Sixteen Residue Swaps on a Minibinder, Worked One at a Time

The target is an Immunity protein 30 domain-containing protein from Bacteroidaceae.

Target sequence: MHVDMAETDNSHNLRNRLLGRIHENDIHELCHVIQCCEDHSLLEQLYTLLFDSEKRVADNAAWLFTHLDAAHQGWLYPKCDELMQEAMSTSSETKRRLLLTLLVAQPLCEDNLRTDFLDFCMNQMISSGSSVGVRVLSMKLSFLLCRLYPELLAEFSSALEMLDDTSPLTPALRVARKNILKKIH
Starting minibinder sequence: MKRSEFDKELFDLLREKAKKQGIDIVLLKWSYLAEKVEKYKEEGLSEDEAMDLAIDEKLKERKEEEKKQ

Here is the predicted structure of the unmutated complex.
């Protein structure tokens, strides 16, 4: 993908900003600028940067996407398959967590049910090696996909009930498990 | 983990949730609760879930301190 030559030469271009440390104030300022861009050119640039080879750039791009308002996160709805694929393949646990955060906000339906992605989420949910955030978000995504079919939901519910059999859950995992079990029963 | 800037909307929501349980949020220390809410949101909980957990944990700590007195 080519970067616009004018934007590449600009000292304020988005990629250069994402190379550096981003504070909470910076996030709100950048999101405001992106959301005010009526032709979506900054959204398109931000999406390209989500796949940048520089880890800090890609992680920051994902972080920015999670802070956009609902209307602008809706711009990602056609990208669902690409986001699922990247969440499965990325080596960045930070980026994975942020991508899963974006996917929880997607209006997931039968057309979005991929068996590879569901298996990924189910495996992450039970993996003690995954970060708490990835585990909780994977649990939520597993529910959102499995609730579409009674047989899948029954299998998920059984796995969720057994989640604490071998070791105590962290507070966030325990709350997420409890809340989802309430929705099933 | 960094402390967030003062967020009036979050403060008001935490205050109302704590009041339902008979607790003034000032007594629970705002900065502690705000830090916990941000931590639990990063761990995948919704804001509402993170607030409930942060308040519940602080209330449990107070109850345990009362038993030791």
């Amino acid at each position: 993908m080519h970067v616009d030559m004018a934007e590449t030469d600009n000292s304020h271009n988005l990629r250069n900003r994402l190379l550096g440390r981003i504070h909470e104030n910076d996030i709100h300022e950048l999101c405001h600028v992106i959301q005010c861009c009526e032709d979506h050119s900054l959204l398109e640039q931000l999406y390209t940067l989500l796949f940048d080879s520089e880890k800090r750039v890609a992680d920051n791009a994902a972080w920015l996407f999670t802070h956009l308002d609902a209307a602008h996160q809706g711009w990602l709805y056609p990208k669902c398959d690409e986001l699922m694929q990247e969440a499965m393949s990325t080596s960045s646990e930070t980026k994975r967590r942020l991508l899963l955060t974006l996917l929880v906000a997607q209006p997931l339906c039968e057309d979005n049910l991929r068996t590879d992605f569901l298996d990924f989420c189910m495996n992450q949910m039970i993996s003690s090696g995954s970060s708490v955030g990835v585990r909780v978000l994977s649990m939520k995504l597993s529910f959102l996909l499995c609730r579409l079919y009674p047989e899948l939901l029954a299998e998920f519910s059984s796995a969720l009930e057994m989640l604490d059999d071998t070791s105590p859950l962290t507070p966030a995992l325990r709350v997420a498990r409890k809340n989802i079990l309430k929705k099933i029963h | 983990m960094k402390r967030s800037e003062f967020d009036k909307e979050l403060f008001d929501l935490l205050r109302e949730k704590a009041k339902k349980q008979g607790i003034d949020i000032v007594l629970l220390k705002w900065s502690y609760l705000a830090e916990k809410v941000e931590k639990y949101k990063e761990e995948g909980l919704s804001e509402d879930e993170a607030m409930d957990l942060a308040i519940d944990e602080k209330l449990k700590e107070r109850k345990e301190e009362e038993k030791k007195q």

Every structure and every verdict on binding below is computed; none comes from a laboratory measurement.

1. Q: The starting design is the first incumbent. Its Leu45 lies in the loop between helices 2 and 3. Would the variant with tyrosine in place of Leu45 bind the target weaker than the incumbent, or stronger?
A: Weaker, most likely. In the incumbent, Leu45 rests against Ala172, Val175 and Ala176 of the target, a small, greasy patch. With tyrosine the model settles on no trustworthy docked arrangement, so no new contacts can be read. A likely reason is that tyrosine's larger, partly polar ring suits this patch less well than leucine. The starting design remains the incumbent.

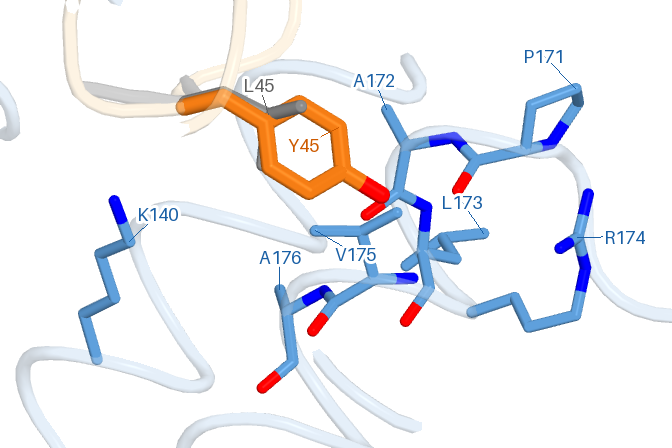
Tyrosine in place of Leu45, laid onto the earlier design's pose, with the old side chain in gray, the new one in orange and target residues including Ala172, Val175 and Ala176 in blue. In every panel, a dashed line is a polar contact in that particular model; the text goes by what most predictions agree on, which may be fewer bonds.

2. Q: Two swaps come together here: leucine in place of Lys2, in the loop before helix 1, and alanine in place of Leu53, in helix 3. Is this variant a poorer binder of the target than the incumbent?
A: Yes, a poorer binder by prediction. Lys2 has no steady contact with the target, whereas Leu53 lies against the target's Pro171 and Val175. The variant's docked position is too uncertain to show what replaces those contacts. Alanine's much smaller side chain offers less nonpolar surface, which may be the cause, but the two swaps are not tested apart. The starting design stays in place.

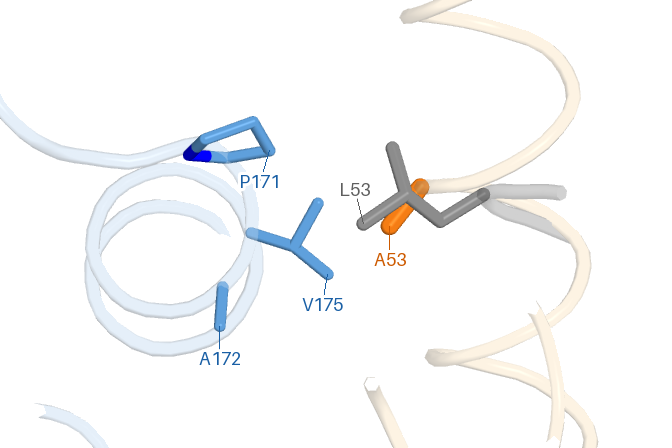
Alanine in place of Leu53, with the target's Pro171, Ala172 and Val175.

3. Q: Glu49 sits in helix 3 of the incumbent, still the starting design. Would threonine in place of Glu49 help or hurt the interaction with the target?
A: Hurt, and by a large margin, in the model's estimate. Glu49 forms a salt bridge with the target's Lys140, hydrogen-bonds to Asn179 and also touches Val175. The threonine variant gives no dependable pose. Threonine is shorter and carries no charge, so it cannot form a salt bridge with Lys140, and that loss probably matters here. The swap is dropped.

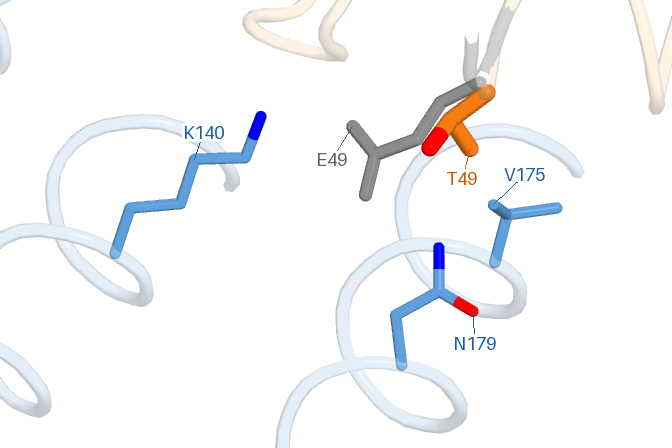
Threonine in place of Glu49, laid onto the earlier design's pose, with the target's Lys140, Val175 and Asn179.

4. Q: Serine goes in place of Lys2, in the leading loop, and leucine in place of Trp30, in helix 2. Would this variant bind the target weaker than the starting design, or stronger?
A: Stronger, most likely. Neither position has a steady contact with the target before or after the change, so the contacts do not explain the gain. Nor can it be assigned to one swap, because they are made together. Both are carried forward: the incumbent now has Ser2 and Leu30.

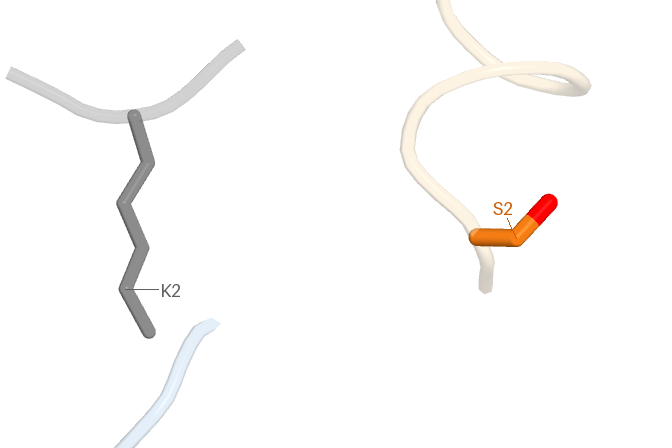
Serine in place of Lys2, with the old binder laid onto the new pose and no target residue close enough to be drawn.

5. Q: Two acidic residues change sign: arginine in place of Glu43, in helix 2, and lysine in place of Glu49, in helix 3. Is this variant a poorer binder of the target than the incumbent?
A: Yes, a far poorer binder by prediction. In the incumbent, Glu43 lies against the target's Val132 and Ala172, while Glu49 pairs with Lys140, hydrogen-bonds to Asn179 and touches Val175. The variant has no reliable pose. Lysine at position 49 would bring a positive charge towards the positive Lys140, so repulsion is a plausible part of the loss. The share due to arginine at 43 is unknown. Both swaps are discarded.

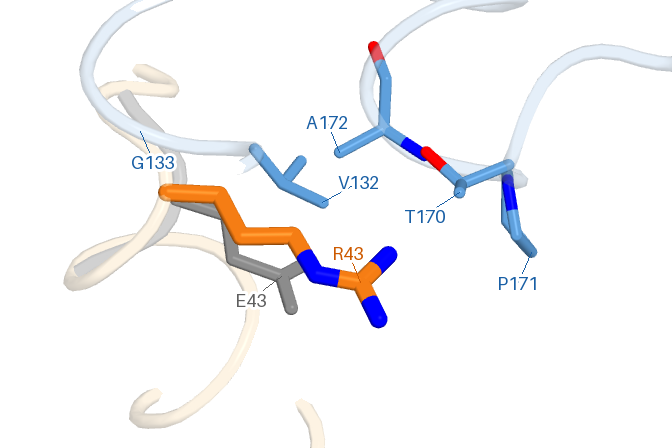
Arginine in place of Glu43, laid onto the earlier design's pose, with target residues including Val132, Pro171 and Ala172.

6. Q: Position 43 is now changed alone, on the incumbent with Ser2 and Leu30. Would tyrosine in place of Glu43 help or hurt the interaction with the target?
A: Hurt, according to the prediction. Yet the tyrosine still lies against Val132 and Ala172, the same two target residues that Glu43 touches. The contact list therefore does not account for the drop. Tyrosine is bulkier and lacks glutamate's negative charge, and either difference could be responsible. Glu43 is kept.

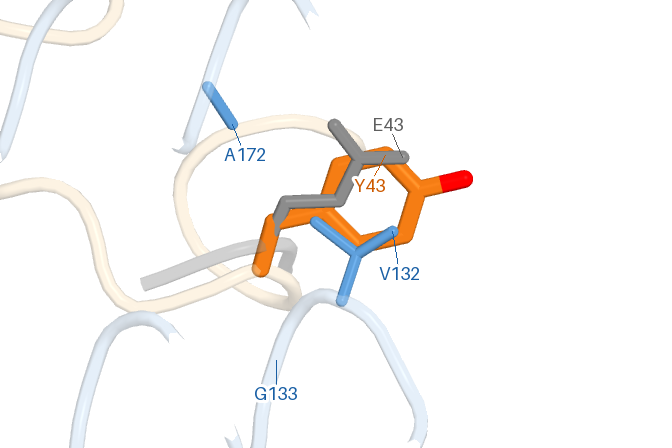
Tyrosine in place of Glu43, with the target's Val132, Gly133 and Ala172.

7. Q: Lysine goes in place of Phe11, in helix 1, and asparagine in place of Leu27, in the loop between helices 1 and 2. Would this variant bind the target weaker than the incumbent, or stronger?
A: Stronger, most likely. Neither swapped residue has a steady contact with the target, before or after. The pose does gain a contact elsewhere: the binder's unchanged Glu42 now forms a salt bridge with the target's Arg97. Opposite charges attract, so this may contribute, though how the swaps would bring it about is not shown. Lys11 and Asn27 join Ser2 and Leu30 in the incumbent.

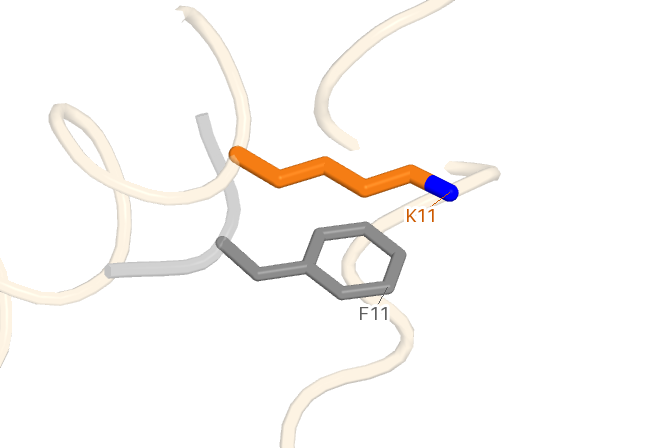
Lysine in place of Phe11, with no target residue close enough to be drawn.

8. Q: Alanine goes in place of Tyr40, in helix 2, and glutamine in place of Gly44, in the loop that follows. Is this variant a poorer binder of the target than the incumbent?
A: Yes, a far poorer binder by prediction. Tyr40 makes only a light contact with the target's Pro171 and Ala172, while Gly44 uses its backbone to hydrogen-bond to Lys140. No believable pose emerges for the variant. Glutamine adds a side chain where glycine has none, which could crowd the backbone's approach to Lys140. Losing the tyrosine ring may also cost something, and the pair is not separated. Neither swap is retained.

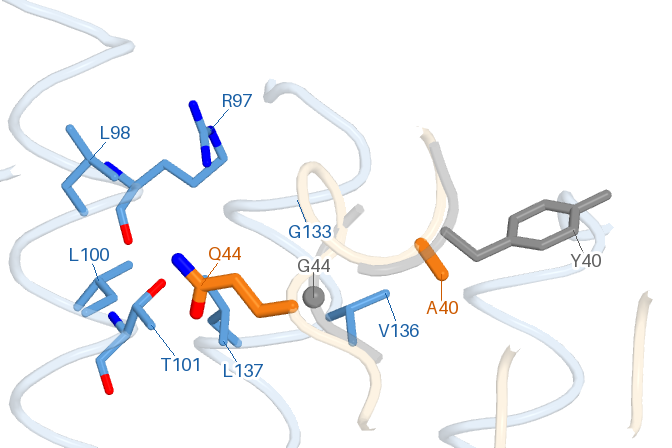
Glutamine in place of Gly44 and alanine in place of Tyr40, laid onto the earlier design's pose, with target residues including Arg97, Gly133 and Leu137.

9. Q: Glu9 lies in helix 1. Would lysine in place of Glu9 help or hurt the interaction with the target?
A: Help, the model suggests. The swap reverses a charge, but neither the glutamate nor the lysine has a steady contact with the target. The gain belongs to this single swap, though the contacts offer no reason for it. Lys9 is carried forward, so the incumbent now has Ser2, Lys9, Lys11, Asn27 and Leu30.

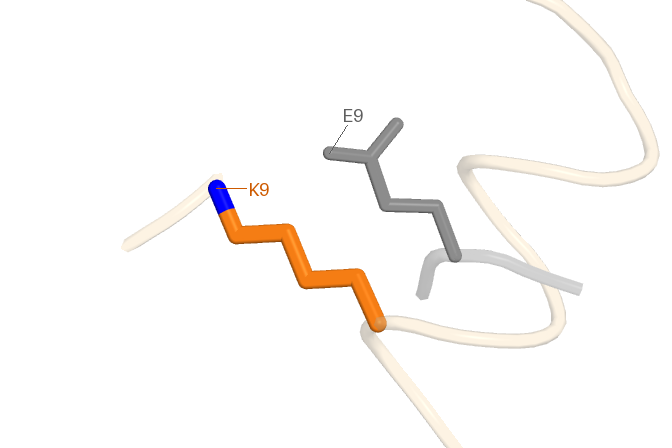
Lysine in place of Glu9, with the old binder laid onto the new pose and no target residue close enough to be drawn.

10. Q: Tyrosine goes in place of Phe6, in helix 1, and lysine in place of Glu35, in helix 2. Would this variant bind the target weaker than the incumbent, or stronger?
A: Probably neither; the two are predicted to be roughly equal. Both positions lack steady target contacts before and after, which fits the small effect. The incumbent is unchanged.

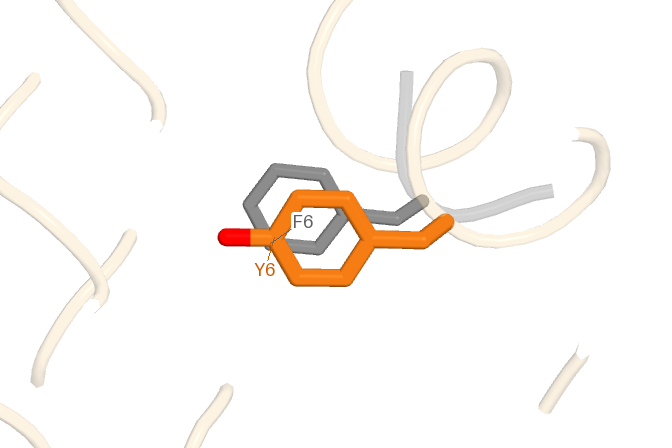
Tyrosine in place of Phe6, with no target residue close enough to be drawn.

11. Q: Threonine in place of Glu49 returns, this time on the incumbent with Lys9. Is this variant a poorer binder of the target than the incumbent?
A: Yes, a poorer binder by prediction. Here the pose can be read. Glu49's salt bridge with Lys140 and hydrogen bond to Asn179 both disappear, and Thr49 makes only slight contact with Val175 and Asn179. Leu45 also loses its contact with Val175. An uncharged side chain cannot replace the salt bridge, the likeliest reason for the loss on either background. Glu49 stays.

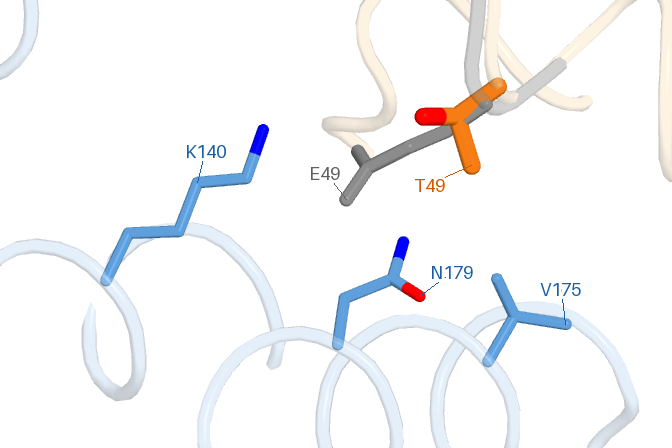
Threonine in place of Glu49, with the target's Lys140, Val175 and Asn179.

12. Q: Tyrosine in place of Phe6, in helix 1, is combined with arginine in place of Lys58, in helix 3. Would this pair help or hurt the interaction with the target?
A: Neither, really, as far as the prediction can tell. Neither residue has a steady target contact in either version, and arginine keeps lysine's positive charge. The incumbent stands.

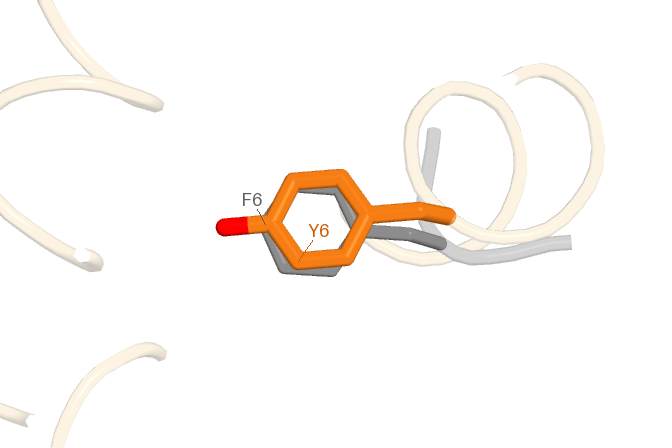
Tyrosine in place of Phe6, with no target residue close enough to be drawn.

13. Q: Glutamate goes in place of Ser4 and tyrosine in place of Phe6, both in helix 1. Would this variant bind the target weaker than the incumbent, or stronger?
A: Probably neither; the model ranks them about level. Even with a new negative charge at position 4, no steady contact with the target appears at either site. Neither swap is adopted.

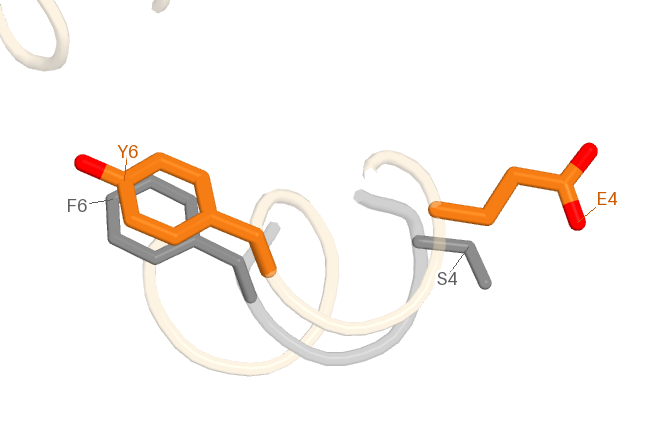
Glutamate in place of Ser4 and tyrosine in place of Phe6, with no target residue close enough to be drawn.

14. Q: Tyrosine in place of Phe6 now stands alone. Is this variant a poorer binder of the target than the incumbent?
A: No, an equivalent binder by prediction. Both side chains are aromatic, and neither has a steady contact with the target. Tested by itself, the swap makes no clear difference, in line with the pairs that contain it. Phe6 remains.

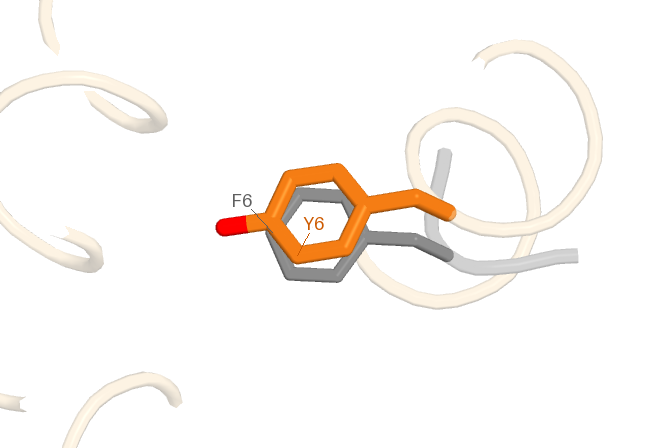
Tyrosine in place of Phe6, with no target residue close enough to be drawn.

15. Q: Ile23 lies in the loop between helices 1 and 2. Would valine in place of Ile23 help or hurt the interaction with the target?
A: Neither, really, in the model's view. Valine is only slightly smaller and just as nonpolar, and the position has no steady target contact with either residue. Ile23 is kept.

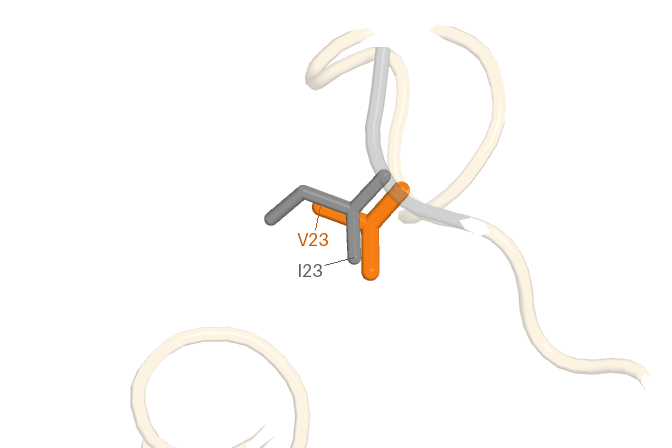
Valine in place of Ile23, with no target residue close enough to be drawn.

16. Q: Valine in place of Ile23 is now joined by lysine in place of Glu35, in helix 2. Would this variant bind the target weaker than the incumbent, or stronger?
A: Probably neither; a rough tie is predicted. Even with the charge reversed at position 35, neither site gains a steady contact with the target. The incumbent holds.

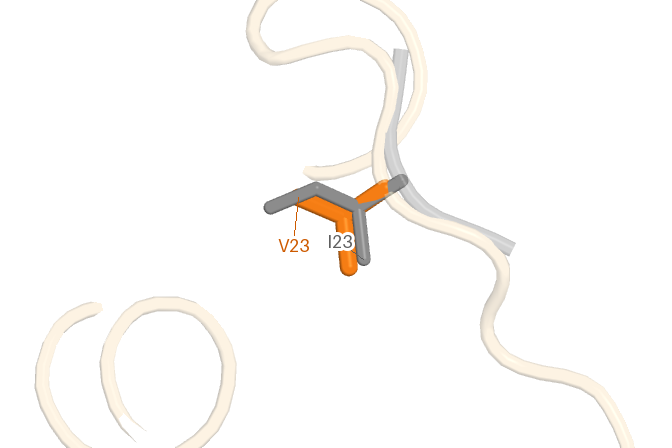
Valine in place of Ile23, with no target residue close enough to be drawn.

The overall best is therefore the variant from paragraph 9: the starting design with Ser2, Lys9, Lys11, Asn27 and Leu30. It is predicted to bind far better than the starting design.

Final sequence: MSRSEFDKKLKDLLREKAKKQGIDIVNLKLSYLAEKVEKYKEEGLSEDEAMDLAIDEKLKERKEEEKKQ

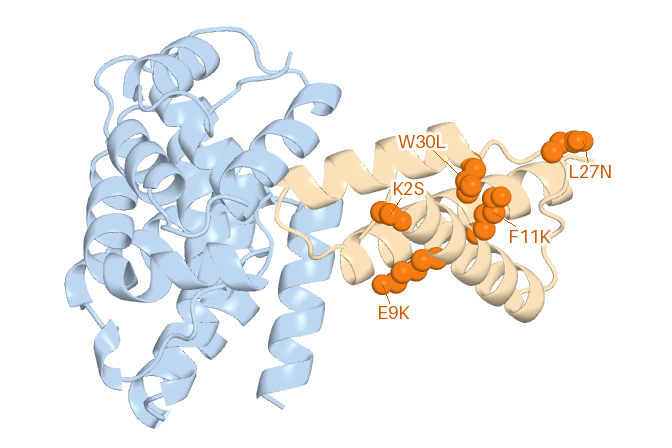
The whole final complex, with the target in pale blue, the binder in pale orange and the side chains that differ from the start as orange spheres.

What does this target want from a binder? The predictions favor a compact contact region running from the end of the binder's helix 2, through the loop, into helix 3. Position 49 has the clearest demand: a negatively charged glutamate that can pair with the target's Lys140 and hydrogen-bond to Asn179. Threonine fares worse there on two backgrounds, and lysine fares far worse in a pair. Position 45 favors leucine against Ala172, Val175 and Ala176, with tyrosine the only alternative tried. Position 53 probably wants a leucine-sized nonpolar side chain against Pro171 and Val175, though alanine was tried only alongside a second swap.

At position 43, glutamate is preferred to tyrosine even though both touch Val132 and Ala172, so keeping a contact does not guarantee keeping the predicted affinity. Gly44, whose backbone hydrogen-bonds to Lys140, and Tyr40 are best left alone, although they were changed only together.

Away from the contacts, the predicted gains come with swaps at positions 2 and 30, 11 and 27, and 9. Only the last is isolated, and the contacts explain none of them fully. The salt bridge from Glu42 to Arg97 is not among the final design's steady contacts, so it is weak ground for a rule. Changes at positions 6 and 23 make little predicted difference. The advice is to protect the contact region, avoid uncharged or positive side chains at position 49, and treat gains from distant positions as observations rather than principles.